Scientist: The target is a peptidase, or possibly one domain of it: MSIVRRFKLAVDDFDVDHIGTLGSCHIEVVIYDTTEEMQDAMVRYGLPAHLARNSGGGFGHRIGKPYRGYLGIMRLALDTHLESVIIHECLHVAVRAAKWHYGVEELRLNEAKNGEREEVVAYYMQAFGWCLFNEVRRMGVIEEVA

The starting binder is: MKVKLNPDVLDAIRFEFALENGDDEEITFEDLGISPEAVKKADKDDEPIEITESDLAKVKDEELRELILEHA

A model of the two together, with the target as the first chain:
């Protein structure tokens, strides 16, 4: 198995004017050379093999409460459509971060009435997504859009 | 005495150890007798995995053992 990079992707406490302070949290990011190596790691983590073998990337976490702000692990592979996978998986991260922020098991995002919970997800997605794209661009594994 | 480790705690310990040691491979708790299947079952049941101090003594890597104790 070959891991190209393993790193912490963290968001510090940040203030949002009409919401308040969004708490710090982080994820583990692991980037593999190939989809096959990534999928093997997903199976070892506990993902059913039939789900892992159809995966182009994934954000995994346990059912329990995040420990000291550790939300879970995102696995990516260099031989995939990395940009689209990152966008997809960062939404899963943001939803988990929002659930952790509110201390809830379910987060209802279909309500636009006050918009607050949707904004918490949006801000976490912005923070994680921006940092992650910057990291993978710095690594030279994706190119700038022409 | 028994030590209780939730799957989330185990994941965080593994991550911390991997970051500090620059490990390029997946780290496991097989030395503790904790298989991936056991972690998956504990996660599904939302229950901790219990180990004894004698089980901890079987961990060959002293730094990993110390991290487990620190977070237990």
């Amino acid at each position: 198995m070959s891991i190209v990079r393993r790193f912490k992707l963290a968001v510090d406490d940040f203030d949002v004017d009409h919401i308040g302070t969004l708490g710090s949290c982080h994820i583990e990011v692991v980037i593999y050379d190939t989809t096959e190596e990534m999928q093997d790691a997903m199976v070892r983590y506990g993902l059913p093999a039939h789900l892992a073998r159809n995966s182009g990337g994934g954000f995994g976490h346990r059912i329990g409460k995040p420990y000291r702000g550790y939300l879970g692990i995102m696995r990516l592979a260099l031989d995939t459509h990395l940009e689209s996978v990152i966008i997809h998986e960062c939404l899963h991260v943001a939803v988990r971060a929002a659930k952790w922020h509110y201390g809830v098991e379910e987060l209802r995002l279909n309500e636009a009435k006050n918009g607050e919970r949707e904004e918490v997800v949006a801000y976490y997605m912005q923070a994680f997504g921006w940092c992650l794209f910057n990291e993978v661009r710095r690594m030279g594994v994706i190119e700038e859009v022409a | 005495m028994k030590v209780k480790l939730n799957p989330d705690v185990l994941d965080a310990i593994r991550f911390e150890f991997a970051l500090e040691n620059g490990d390029d491979e997946e780290i496991t708790f097989e030395d503790l007798g904790i298989s991936p299947e056991a972690v998956k079952k504990a996660d599904k049941d939302d229950e901790p995995i219990e180990i004894t101090e004698s089980d901890l003594a079987k961990v060959k890597d002293e730094e990993l053992r110390e991290l487990i104790l620190e977070h237990a």

Colleague: Every structure here, and every gain, loss or lack of change in binding, is computed rather than measured.

Scientist: What does D24L do in the binder's loop?

Colleague: It is predicted to improve binding. The aspartate only grazes target I3, whereas leucine rests against target R5. An arginine has a stretch of hydrocarbon below its charged tip, which may suit a nonpolar neighbour. This candidate becomes the baseline.

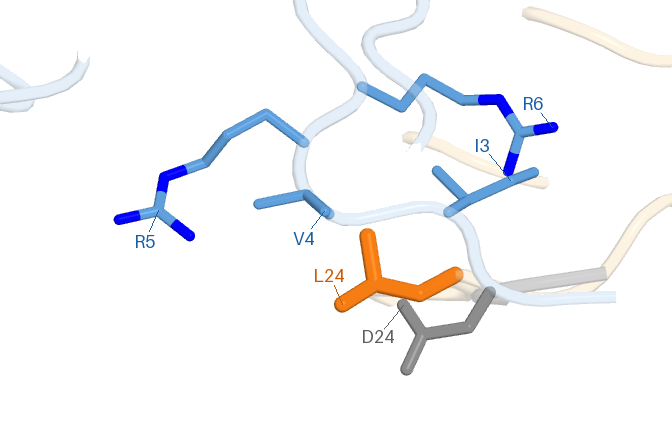
Binder edit D24L beside target I3, V4, R5 and R6, with the old side chain gray, the new one orange and target residues blue. Here and below, any dashes link polar atoms that lie close in one sampled model; the text follows the consensus of the predictions, so the two can differ.

Scientist: What about A12G in the first helix, with K40L in the second?

Colleague: That candidate is predicted to bind much worse. Alanine nestles against target Y67 and Y70, which glycine hardly reaches, while position 40 touches target G46 either way. Binder F15 also loses target R6 and F7. Glycine may leave a gap and loosen the helix, though K40L could contribute.

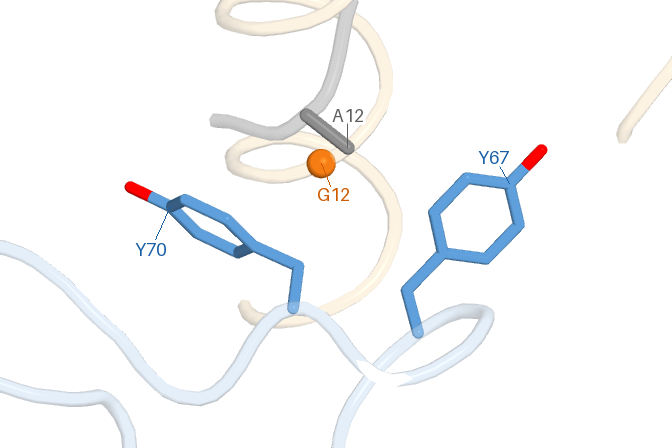
A12G with target Y67 and Y70.

Scientist: And H71E, in the fourth helix?

Colleague: It is predicted to impair binding severely. Both histidine and glutamate lie against target Y67 and hydrogen-bond to it, so the contacts don't explain the loss. Perhaps a ring suits that tyrosine better than a negative charge does.

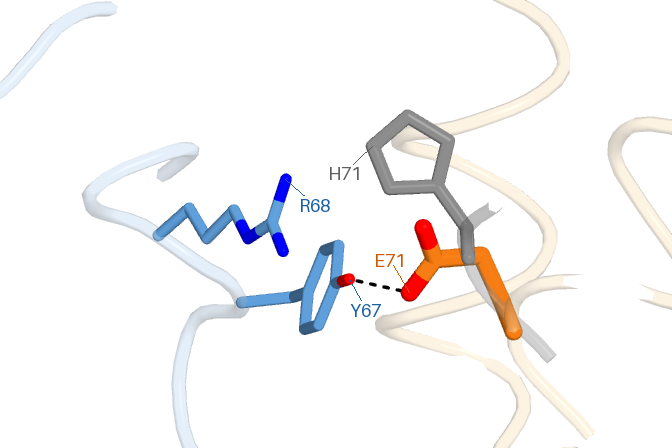
H71E with target Y67 and R68.

Scientist: Suppose the loop takes L24G and the second helix takes D43Q.

Colleague: The pair is predicted to bind far worse, with no reliable placement on the target. In the baseline, L24 meets target R5, while D43 sits against target R62 and hydrogen-bonds to the backbone of I63. Removing the leucine side chain or the acid beside R62 could each be costly.

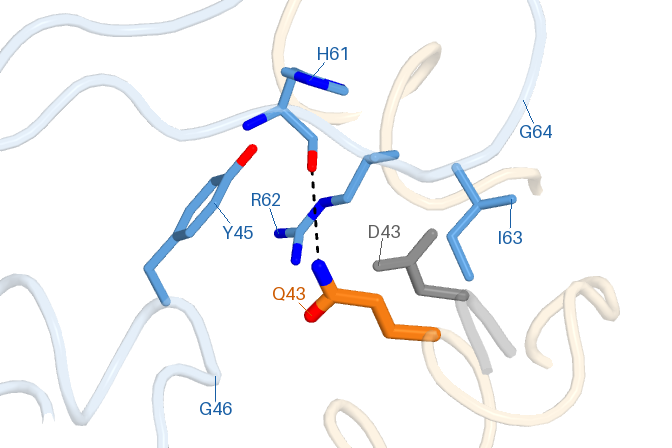
D43Q with target H61, R62, I63 and G64.

Scientist: How does D43Y fare alongside its neighbour K44V?

Colleague: This too is predicted to impair binding greatly, and the binder's position is too uncertain to read new contacts. K44 only brushes target I63, so I suspect the swap of a small acid for a bulky ring beside target R62. Valine is also a poor helix former, however.

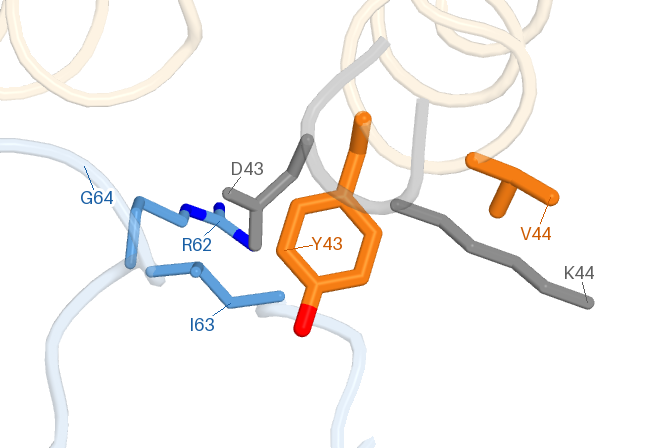
D43Y and K44V with target R62, I63 and G64.

Scientist: What happens with F15L in the first helix and E26Y in the loop?

Colleague: The candidate is predicted to bind much worse, again without a trustworthy arrangement. The baseline's F15 ring spans target R6, F7, K8, E28 and Y70, a patch leucine may be too small to cover. Tyrosine also cannot reproduce the salt bridge from E26 to target R44.

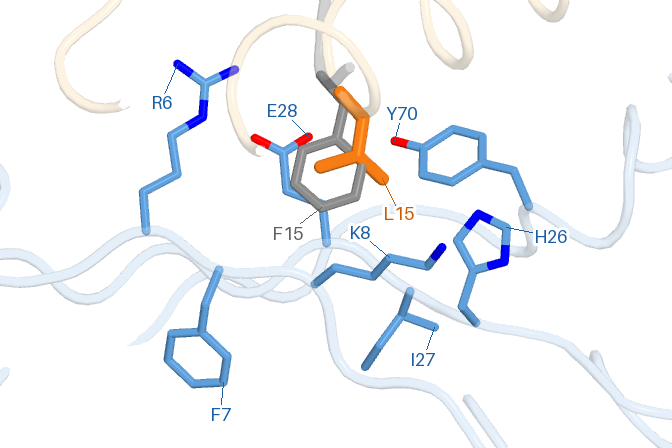
F15L with target R6, F7, K8, E28 and Y70.

Scientist: How about L24W with K44S?

Colleague: Together they are predicted to impair binding sharply. Tryptophan gives up leucine's contact with target R5, making a backbone hydrogen bond to R6 instead, and binder L19 loses target F7. Serine skims target I63 just as lysine does. The large ring may shift the loop, but it isn't tested alone.

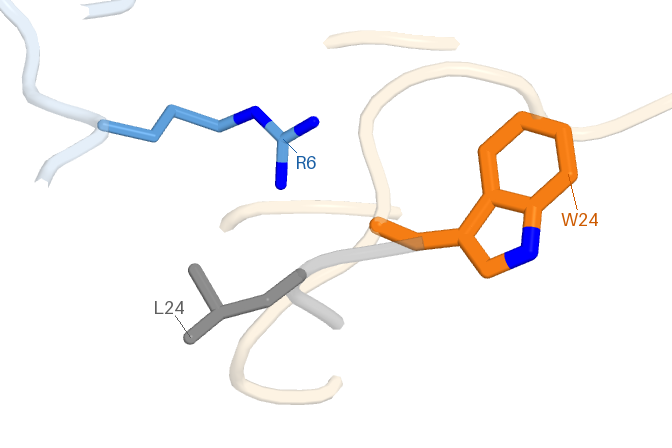
L24W near target R6, with the old binder overlaid on the new pose.

Scientist: And L24M by itself?

Colleague: It is predicted to bind worse. Methionine keeps target R5 and adds I3 and V4, and binder E26 gains a salt bridge to target R75. Those extra contacts don't account for the result: touching more of the target need not mean fitting it better.

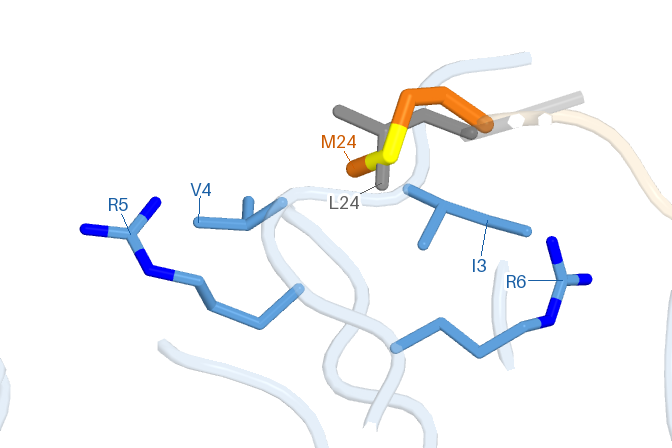
L24M with target I3, V4, R5 and R6.

Scientist: What do F15Y and A18W do to the first helix?

Colleague: They are predicted to impair binding heavily. Tyrosine keeps target K8, E28 and Y70 and reaches H26, but loses R6 and F7. Tryptophan lies against target R6, as alanine does, and binder L19 loses target F7. The added bulk at either position may push the helix off this strand.

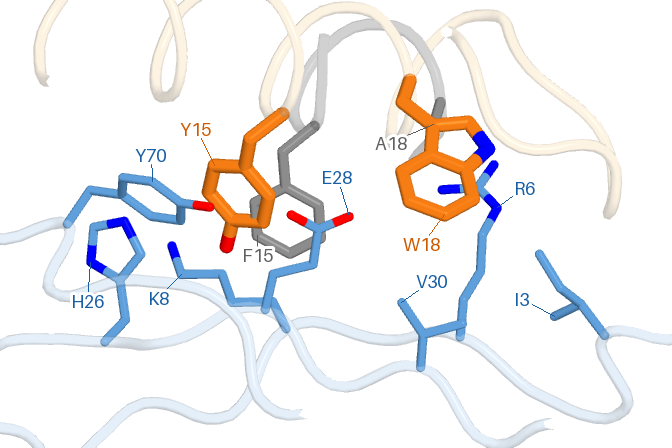
F15Y and A18W with target R6, K8, H26, E28 and Y70.

Scientist: What about V9A in that helix, with D23L in the loop?

Colleague: This candidate is predicted to bind better, and both edits enter the baseline. Alanine retains valine's contact with target Y67, and leucine retains aspartate's backbone hydrogen bond to target R6. Binder E26 settles closer against target R44. Meanwhile binder R14 loses its salt bridge to target E28 and trades one like-charged neighbour, R6, for another, R62. The contacts offer no clear explanation, though alanine generally favors a helix more than valine does.

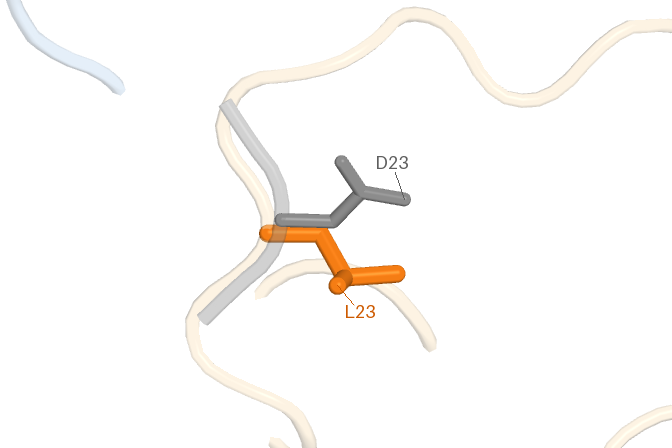
D23L, with no target residue near enough to be drawn.

Scientist: From there, what do L23V and L24M do?

Colleague: They are predicted to leave binding about the same, so the baseline keeps both leucines. The hydrogen bond from position 23 to target R6 survives, as befits one made by the backbone. Methionine adds target V4 to the I3 and R5 that L24 now touches. Its earlier penalty isn't evident here, so context may matter.

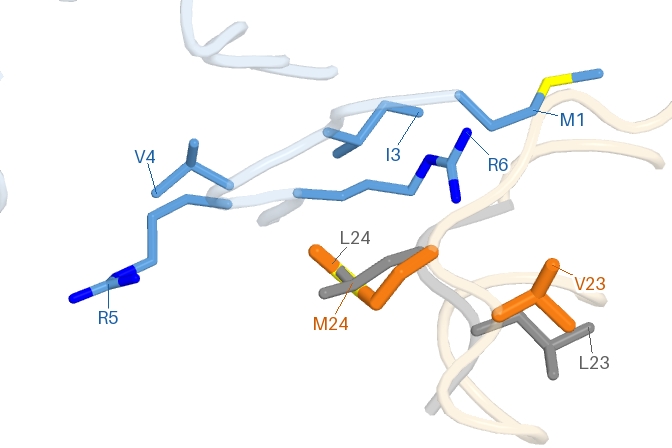
L23V and L24M with target I3, V4, R5 and R6.

Scientist: And proline there, L24P?

Colleague: That is predicted to bind far worse. Leucine's contacts with target I3 and R5 give way to glancing ones with I3 and R6. Proline's short ring restricts the backbone, which probably keeps the loop from lying along the target. Binder R14 regains its salt bridge to target E28, but that doesn't compensate.

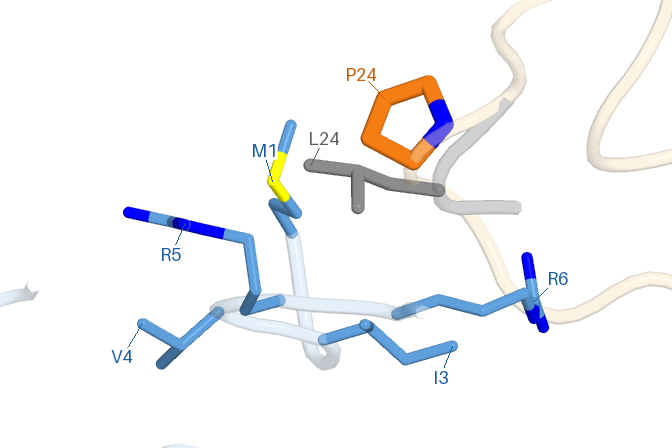
L24P with target I3, V4, R5 and R6.

Scientist: What if the loop takes L23Y and E26W?

Colleague: The pair is predicted to impair binding substantially. Position 23 loses its backbone hydrogen bond and scarcely meets target R6. Tryptophan abandons glutamate's salt bridge to target R44 and lies against M1, I73 and R75. The aromatics seem to trade specific polar links for less useful contact, though their effects can't be separated.

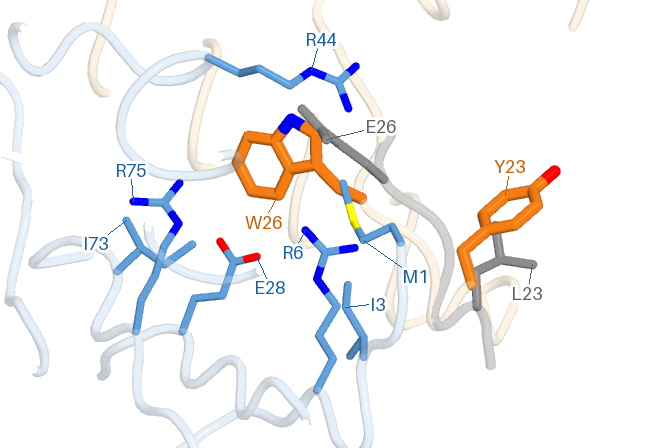
L23Y and E26W with target M1, R6, R44, I73 and R75.

Scientist: How do F15S and E26P compare with the baseline?

Colleague: They are predicted to bind much worse. Serine hydrogen-bonds to target E28 and still touches Y70, but leaves R6, F7 and K8. Proline meets target R6 and Y45 in place of the salt bridge to R44. Binder L24 also loses target R5, and binder E25 its backbone bond to R6. Helix and loop both appear to lose their footing.

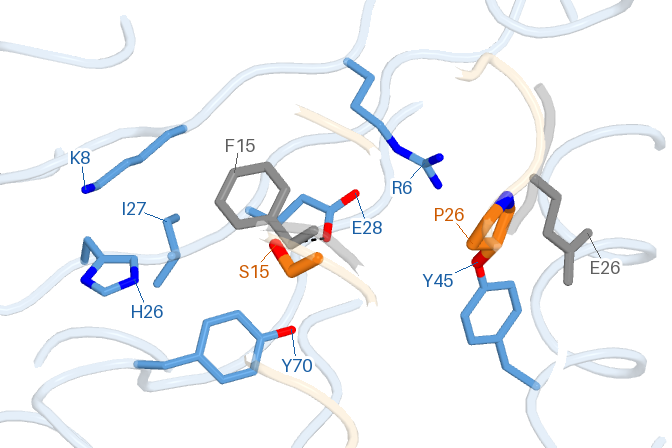
F15S and E26P with target R6, K8, E28, Y45 and Y70.

Scientist: What about D8N in the first helix, with K40Q in the second?

Colleague: This is predicted to improve binding, and it becomes the baseline. Aspartate touches target R62 and G64 and forms a salt bridge with R96. Asparagine gives up that bridge but hydrogen-bonds to the backbone of target R62, G64 and K65. Its amide can donate hydrogen bonds as well as accept them, which plausibly suits this target loop. Glutamine only grazes target R44 and G46, where lysine has no lasting contact, but it may share the credit.

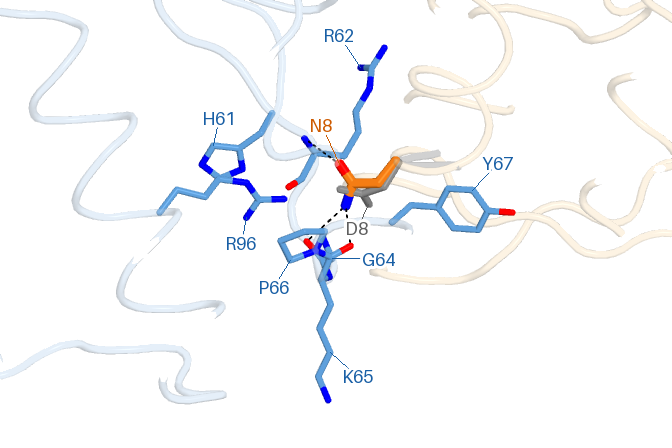
D8N with target R62, G64, K65 and R96.

Scientist: And N8Y with Q40Y?

Colleague: That candidate is predicted to bind far worse. Binder Y8 spreads across target R62, G64, K65, P66, Y70, L71 and R96, hydrogen-bonding to R96 and the L71 backbone. Yet asparagine's bonds to the target loop are gone, and binder Y40 makes no lasting contact. The ring's wider reach may be a poor substitute for the amide, though either edit could be responsible.

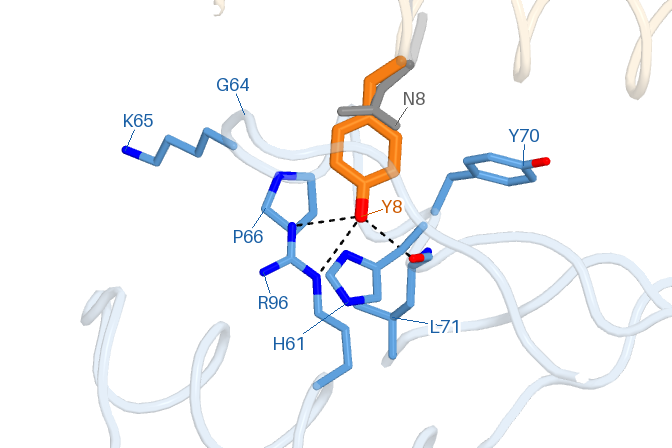
N8Y with target G64, K65, P66, Y70, L71 and R96.

Scientist: Which design comes out best overall?

Colleague: The one carrying D8N, V9A, D23L, D24L and K40Q. It is predicted to bind far better than the start, with a confidently modelled interface. Its sequence is: MKVKLNPNALDAIRFEFALENGLLEEITFEDLGISPEAVQKADKDDEPIEITESDLAKVKDEELRELILEHA

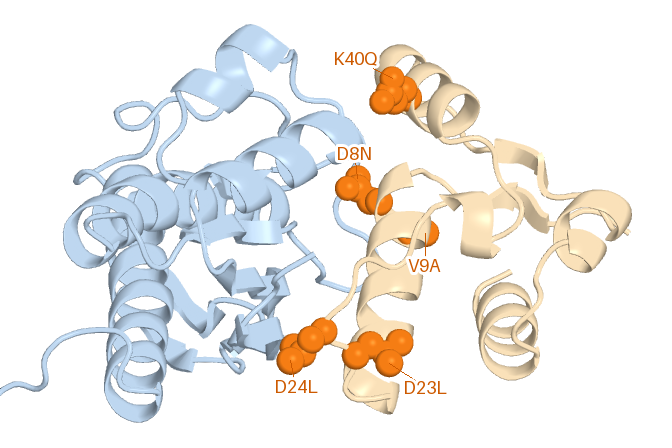
The final complex, with the target pale blue, the binder pale orange and side chains that differ from the start as orange spheres.

Scientist: So what does this target want from a binder?

Colleague: In the first helix, the predictions favor phenylalanine at 15 across target R6, F7, K8, E28 and Y70, alanines at 9 and 12 against target Y67, and a small amide at 8 for the backbone of the target's R62 loop. Binder D11 and D43 supply acids for target R62, and binder H71 is preferred to glutamate beside target Y67.

In the binder's loop, they favor leucine at 24 against target I3 and R5, backbone hydrogen bonds from 23 and 25 to target R6, and glutamate at 26 for target R44. Leucine or valine appears acceptable at 23.

They disfavor proline at 24 and, less certainly because those edits come in pairs, glycine at 12 or 24, replacing F15, E26 or D43, and new aromatics at 8, 18, 23 or 24. Modest side chains that preserve the backbone hydrogen bonds fare better in these predictions than large ones that simply touch more surface.